# Fitting a minibinder to a Streptosporangium anti-sigma factor antagonist

The surface this binder covers is mostly helical, with loops along one side. It mixes leucines and a phenylalanine with small polar residues, several arginines and a few acidic side chains. It belongs to an anti-sigma factor antagonist from Streptosporangium, and the 79-residue minibinder lies against it with its second and third helices.

The target sequence, possibly a single domain of the protein: MTLVSLTCQYLPGGTVARVAGEVDATNSVRLLASLDQAHPRPQEPLLLDLSALTFLDSSGLRTLLDTRARLAAAEGRLHLVAPHERVRRLLDLTGLAGSFEVHHTLDEAVTAAGLQATACSGSAIA

The starting binder: SAAEEAERLAREKAEKIEESEAWIRENVEDPALRRRALRKLPGFVEIMIEALGRPEAGEEGFVEMVRYEEEWAEERRAQ

Structure prediction before any mutation:
């Protein structure tokens, strides 16, 4: 059984969602549903922190694209933060590297999204 | 209309899948990789058309992605 967890931090005007663990076909649909529930205002930026993500396959790529499409339909933006080099390689191989805004750090993503960082905590349920 | 658009997208997906299956069968020599690529192909085509509006990824890139995913999974199992 592949385990993934989602931890959310809410900023004024945006959401930071950290994905930890492994994403594959056994949990990718559930992750998509969790992201939809955690970020109910799709016009606001979603900052998806991938720094603790240790495995991602094409099912996980589908979740990222579906999330991006949902946000784009509302003119919101998806930001990927600190993806592991292997995730970046998958994006390159599939021709999807240009489809996502990718940042090396959360601070960069917060600035790019026009948000202001605050000290707060959130919880996620996977 | 929405119905005409949906039917057009379905035809586009089916045509791309057929073309790419033929390419994979002809050009991928490794039987295990070929089987795995054929299995994953319809879902990938759906993603590309729905997410990007047209199929832009080439068959070579798709097949390399399938190879890379398996190598990554294998490395995880070996540890």
């Amino acid at each position: 059984m592949t385990l993934v967890s989602l931890t959310c931090q809410y900023l004024p005007g945006g959401t930071v969602a950290r994905v930890a663990g492994e994403v594959d076909a056994t949990n990718s649909v559930r992750l998509l549903a969790s992201l939809d529930q955690a970020h109910p205002r799709p016009q606001e930026p979603l900052l998806l922190d991938l720094s603790a993500l240790t495995f991602l396959d094409s099912s996980g790529l589908r979740t990222l694209l579906d999330t991006r499409a949902r946000l784009a339909a509302a003119e919101g933006r998806l930001h990927l933060v600190a993806p592991h080099e292997r995730v970046r390689r998958l994006l390159d191989l599939t021709g999807l590297a240009g489809s996502f805004e990718v940042h090396h750090t959360l601070d960069e993503a917060v600035t790019a999204a026009g948000l202001q960082a605050t000290a707060c905590s959130g919880s996620a349920i996977a | 209309s929405a119905a005409e658009e949906a039917e057009r997208l379905a035809r586009e997906k089916a045509e791309k899948i057929e073309e790419s299956e033929a390419w994979i069968r002809e050009n991928v020599e490794d039987p295990a990789l070929r089987r795995r690529a054929l299995r994953k192909l319809p879902g990938f085509v759906e993603i590309m058309i729905e997410a990007l509006g047209r199929p832009e990824a080439g068959e070579e890139g798709f097949v390399e992605m399938v190879r890379y995913e398996e190598e990554w999974a294998e490395e995880r199992r070996a540890q």

Every structure and outcome here is a computer prediction, with no experimental test behind it. Edits are always to the binder, and each variant is compared with the parent sequence, meaning the best design up to that point.

1. What happens with A51->I in helix 2 and E69->Y in helix 3? The variant ranks far worse, and the parent sequence stays. Before the edits, A51 rests on the target's L65, while E69 lies against the target's D57 and hydrogen bonds to the side chain and backbone of S58. Afterwards the binder cannot be placed with confidence. Both new side chains are bulkier, so crowding is plausible, but the blame cannot be divided.

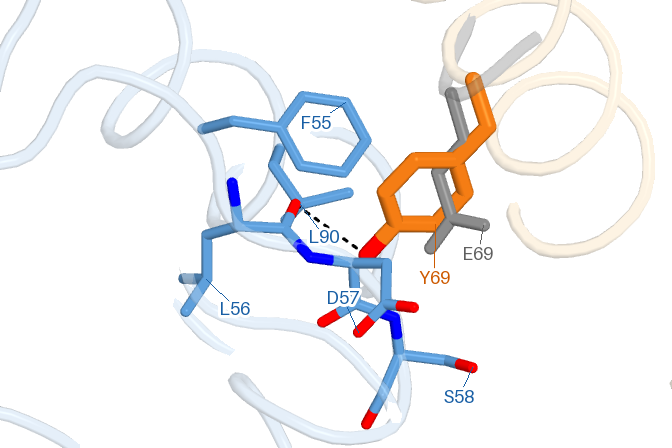
E69->Y beside the target's F55, D57, S58 and L90, with the old side chain in gray, the new one in orange and target residues in blue. These views use one predicted model apiece and draw its polar contacts as dashes; some don't hold up in repeat predictions, and the text doesn't count them.

2. How does E75->H, late in helix 3, fare? It ranks worse and is dropped. E75 forms a salt bridge with the target's R86, whereas histidine finds no lasting partner. Other contacts rearrange too, with the binder's W72 leaving R86 and its Y68 leaving the target's R89. A shorter, mostly neutral side chain is probably a poor substitute for an acid facing an arginine.

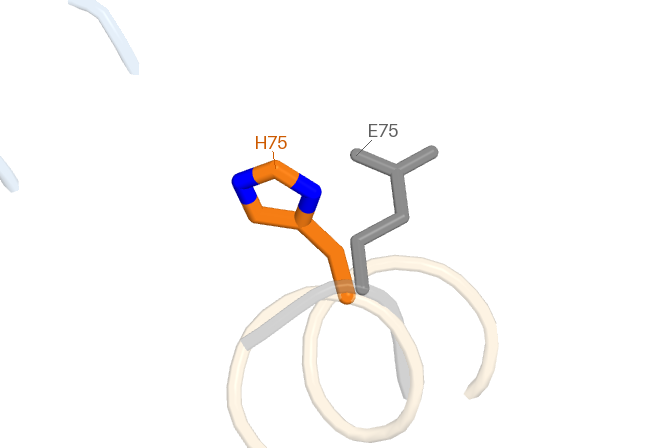
E75->H, with the old binder laid onto the new pose and no target residue near enough to draw.

3. What about I47->M in helix 2 with W72->H in helix 3? This pair ranks better and gives the new parent sequence. I47 touches the target's R62, while the longer, flexible methionine also reaches L61 and L65. W72 covers the target's T54, F55, L56 and R86; histidine keeps F55 and adds a hydrogen bond to E22. The pose shifts and a few contacts fall away elsewhere, so this variant alone cannot say which edit helps.

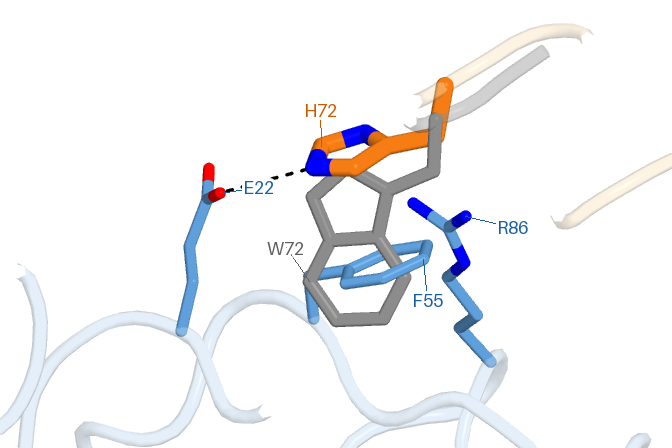
W72->H near the target's E22, F55 and R86, with the old binder laid onto the new pose.

4. Where do E64->F and E69->D, both in helix 3, take the design? To a far worse ranking, so neither is kept. E64 grazes the target's L93, and phenylalanine merely grazes L90 instead. D69 retains the glutamate's hydrogen bonds to the target's S58, along with its awkward closeness to the acidic D57. The binder's R76 loses a salt bridge with the target's D24, but these modest changes do not explain so large a drop.

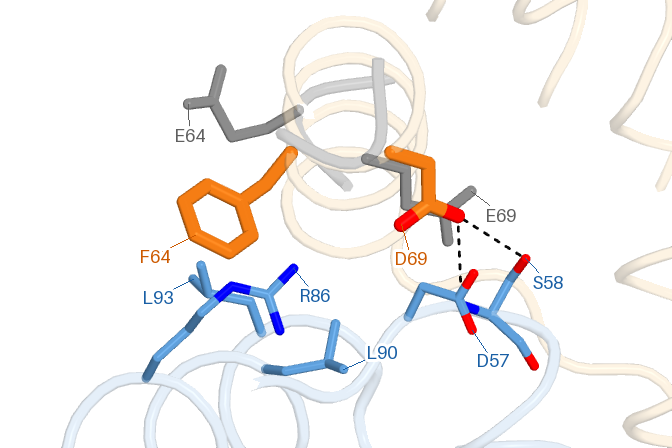
E69->D and E64->F with the target's D57, S58, R86, L90 and L93.

5. Does R76->K, near the end of helix 3, make a difference? The ranking is about the same, and arginine stays. R76 pairs with the target's D24, and lysine pairs with nearby E22 instead. With neighbouring acids on offer, either long, positive side chain seems able to find a partner.

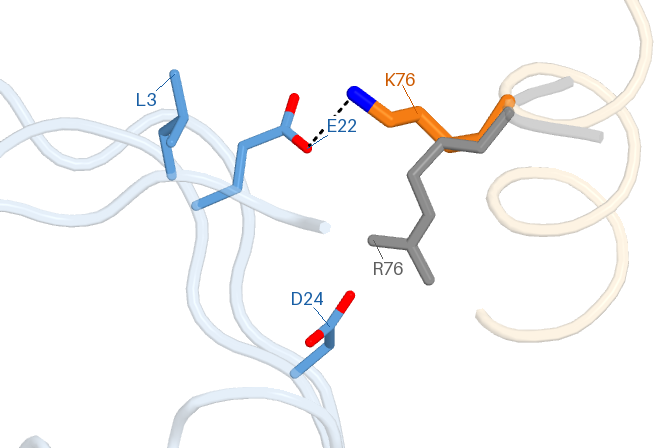
R76->K alongside the target's L3, E22 and D24.

6. What does F44->Q do in helix 2? It ranks worse, leaving the parent sequence in place. The phenylalanine ring lies against the target's T94, and glutamine makes no stable contact with the target. The binder's Y68 picks up the target's L90, evidently without making up the difference. The threonine's methyl group probably suits a nonpolar neighbour better than an amide.

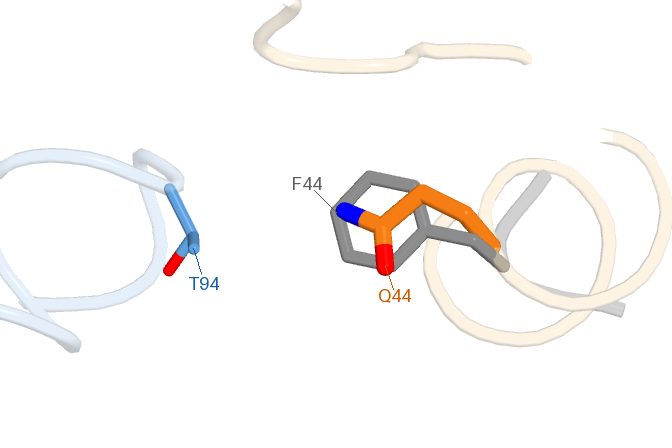
F44->Q next to the target's T94.

7. And F44->P at the same spot? This one ranks far worse and is discarded. Position 44 again loses the target's T94, although the binder's A57 now touches it and Y68 reaches the target's L90. Proline lacks the backbone NH that a helix uses for hydrogen bonding, so distortion of helix 2 may add to the cost of losing the ring.

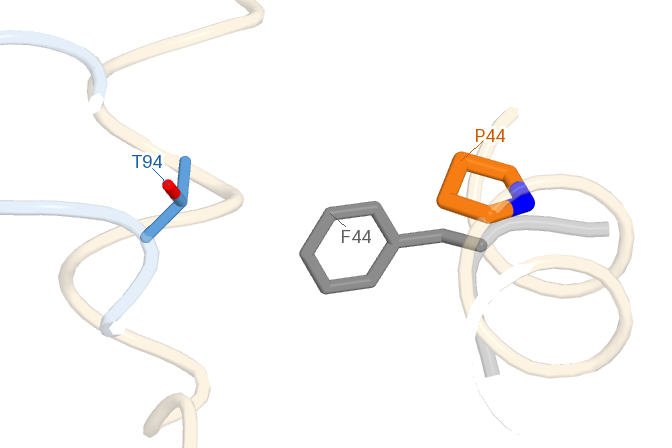
F44->P with the target's T94.

8. How do E50->Y in helix 2 and G61->W in helix 3 work together? They rank far worse, and both are left behind. E50 makes a salt bridge with the target's R62, despite the like-charged D66 nearby, and tyrosine holds no contact. G61 only brushes the target's L93, while tryptophan presses on T94. The pose moves, parting the binder's F44 from T94 and its M48 from the target's L96. The large ring may be displacing the binder, though the lost charge could matter as much.

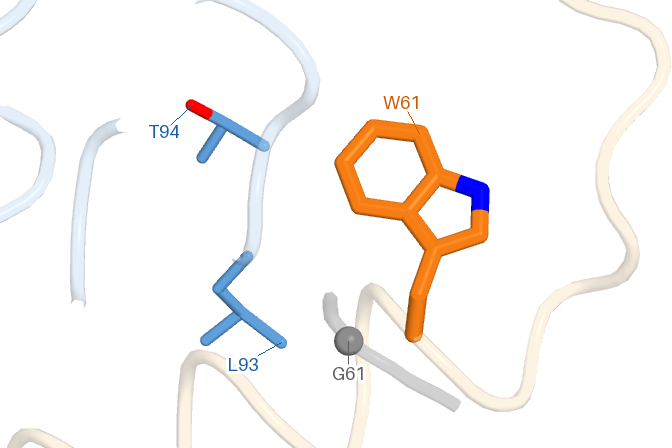
G61->W beside the target's L93 and T94.

9. What comes of E69->A alone? The variant ranks about level with the parent sequence, which is retained. Alanine gives up the hydrogen bonds to the target's S58 and only skims F55 and D57. It also removes a negative charge from beside D57, so the loss and the relief may roughly cancel. Hydrogen bonds that look important in a structure can turn out to be dispensable.

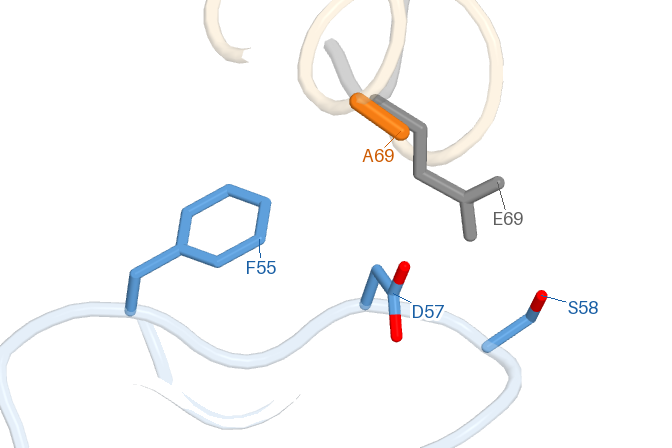
E69->A with the target's F55, D57 and S58.

10. Does E56->P, in the loop between helices 2 and 3, change anything? It ranks better and is carried forward. Neither residue holds a contact with the target, and the binder's R76 even loses its salt bridge to the target's D24, so the contacts do not account for the gain. Proline restricts the backbone and may steady the loop that connects the interface helices.

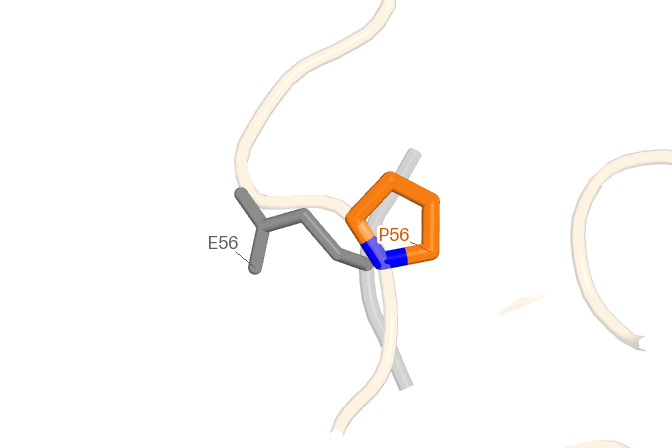
E56->P, with no target residue close enough to be shown.

11. What if M47->I restores the starting residue? The result ranks worse, so methionine remains. The contact shrinks from the target's L61, R62 and L65 to R62 alone. This isolates one edit from variant 3 and shows that methionine contributes in the current design, probably because its unbranched chain reaches leucines that isoleucine misses.

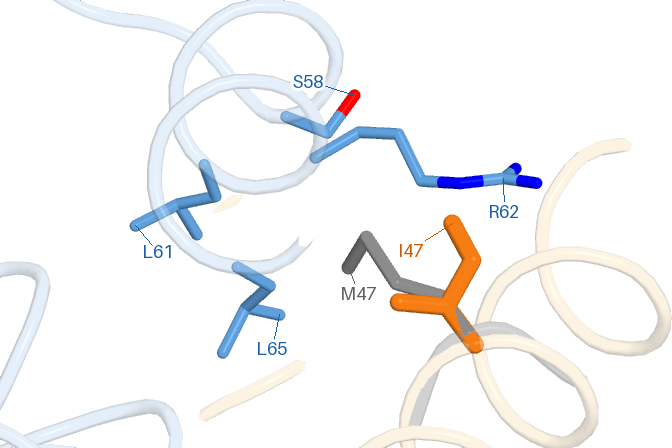
M47->I among the target's S58, L61, R62 and L65.

12. How does the design respond to M47->E with H72->N? It ranks far worse, and the edits are rejected. In the parent sequence, M47 lies across the target's L61, R62 and L65, while H72 bonds to E22 and rests on F55. The variant has no reliable pose. A charge against leucines and the loss of a ring against phenylalanine could each be costly, but they are not separated here.

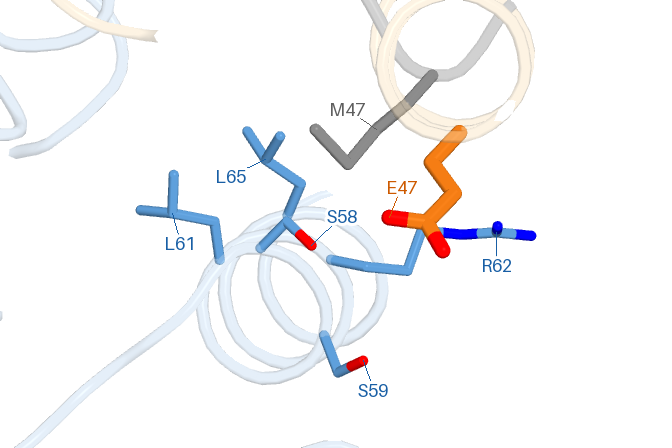
M47->E with the target's S58, S59, L61, R62 and L65.

13. What is the effect of M47->F with R76->Y? The ranking is far worse, and the parent sequence stands. The edits replace the methionine on the target's L61, R62 and L65, and an arginine that now pairs with the target's E22. No dependable placement emerges. A rigid ring may not fit where methionine bends, and tyrosine cannot form the salt bridge; either or both could be responsible.

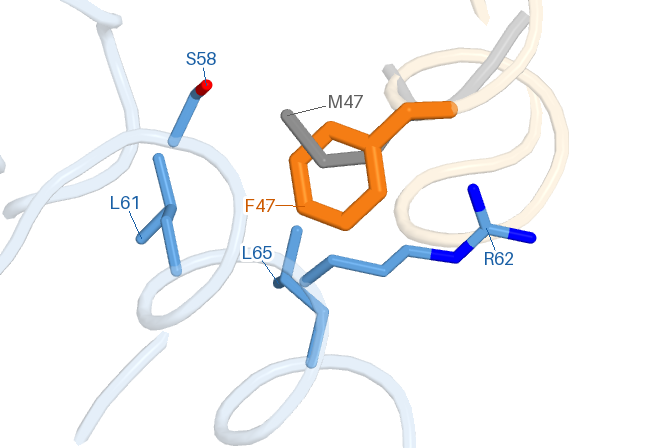
M47->F near the target's S58, L61, R62 and L65, with the variant laid onto the earlier design's pose.

14. What follows from A51->D in helix 2? A far worse ranking, so alanine is kept. A51 sits on the target's L65, and its backbone hydrogen bonds to the target's R68. Aspartate gives up both, forms a salt bridge with the target's R62 and lands near the like-charged D66. Meanwhile the binder's E50 loses its own bridge to R62. The new pairing apparently just replaces an existing one, at the price of packing and added repulsion.

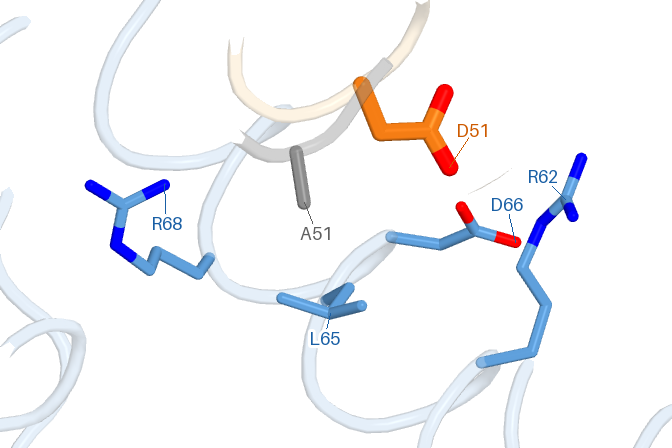
A51->D amid the target's R62, L65, D66 and R68.

15. How does Y68->D in helix 3 turn out? It ranks better and becomes the parent sequence. The tyrosine lies against the target's F55 and R86, whereas aspartate forms a salt bridge with R89. The binder's H72 also gains a hydrogen bond to R86. A small acid seems to suit this arginine-rich patch better than a large ring, and it may leave room for R86 to meet the histidine.

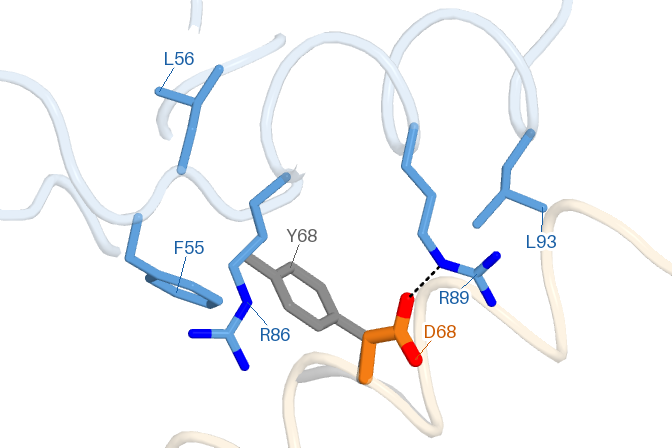
Y68->D with the target's F55, L56, R86, R89 and L93.

16. What does A51->K bring? The variant ranks worse and is set aside. Lysine keeps contact with the target's L65 and adds a salt bridge to D66, but the backbone hydrogen bond to the target's R68 disappears. Aspartate also loses that bond, which suggests that a small residue lets the helix approach closely here, and that this is worth more than a new charge pair.

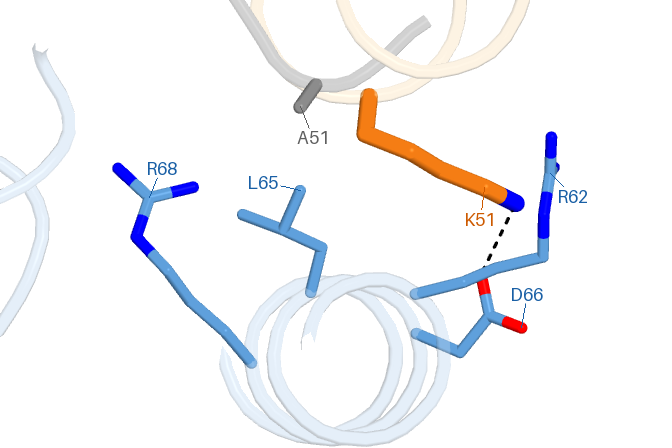
A51->K near the target's R62, L65, D66 and R68.

17. Where does E69->P leave things? It ranks far worse, and glutamate stays. The parent sequence sets E69 against the target's D57 and S58, while the proline variant has no trustworthy pose. Since alanine is tolerated here, the missing hydrogen bonds to S58 are an unlikely explanation. Disruption of the binder's helix 3 is more plausible.

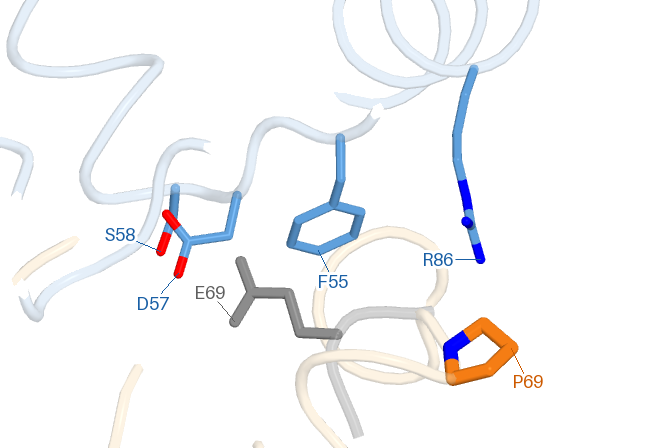
E69->P by the target's F55, D57, S58 and R86, with the variant laid onto the earlier design's pose.

18. What do F44->I and H72->G do as a pair? They rank far worse and are not adopted. Isoleucine leaves the target's T94 and only brushes S58. Glycine gives up histidine's hydrogen bonds to the target's E22 and R86 and scarcely reaches F55 or R86. The binder's A51 also loses its backbone bond to the target's R68. Both edits remove contacts, and glycine may loosen the helix, so their shares are unknown.

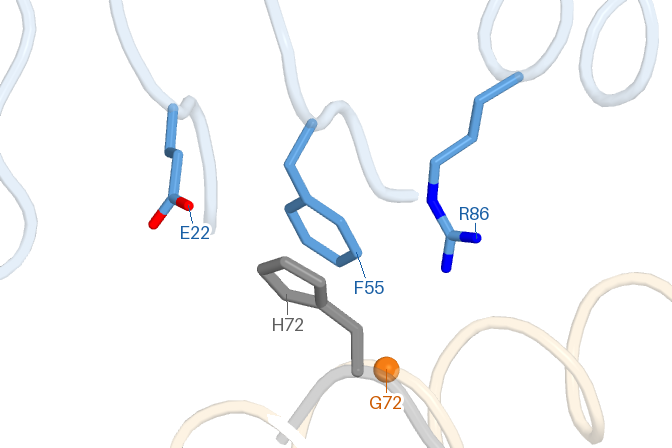
H72->G with the target's E22, F55 and R86.

The best design overall is variant 15, carrying I47->M, E56->P, Y68->D and W72->H. It ranks far better than the starting binder, and its interface is predicted with confidence.

Its sequence: SAAEEAERLAREKAEKIEESEAWIRENVEDPALRRRALRKLPGFVEMMIEALGRPPAGEEGFVEMVRDEEEHAEERRAQ

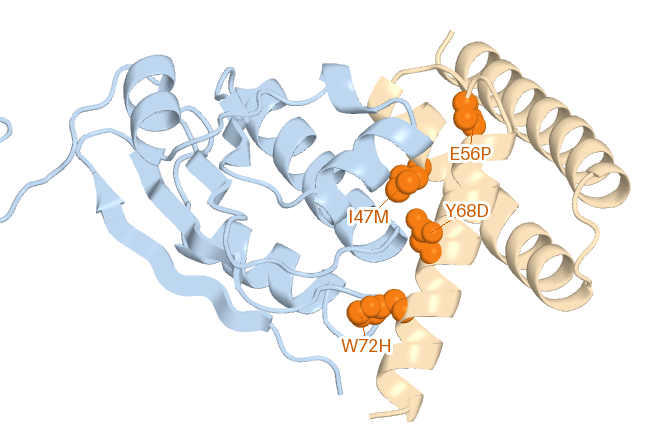
The whole final complex, with the target in pale blue, the binder in pale orange and the side chains that differ from the start as orange spheres.

So what does this target want from a binder? On helix 2, the predictions favor nonpolar side chains of the right shape: phenylalanine at 44 against the target's T94, methionine at 47 across L61, R62 and L65, and a small alanine at 51 close to L65 and R68. The binder's M48 and L52 cover the target's L96, and its M65 in helix 3 meets S58 and L90, though none of these is varied.

Around that packing, the predictions favor polar residues matched to the target's charges. Acids at binder positions 68 and 75 pair with the target's R89 and R86, and H72 links E22 and R86 while resting on F55. The binder's E50 and E64 also pair with the target's R62 and R89, but neither they nor H72 are tested alone. Position 76 accepts arginine or lysine, position 69 accepts glutamate or alanine, and proline is favored at loop position 56.

The predictions weigh against proline at helical positions 44 and 69, glutamine at 44, either charge at 51 and histidine at 75. Every paired edit that introduces a large aromatic ring also ranks far worse, although no single ring can be blamed.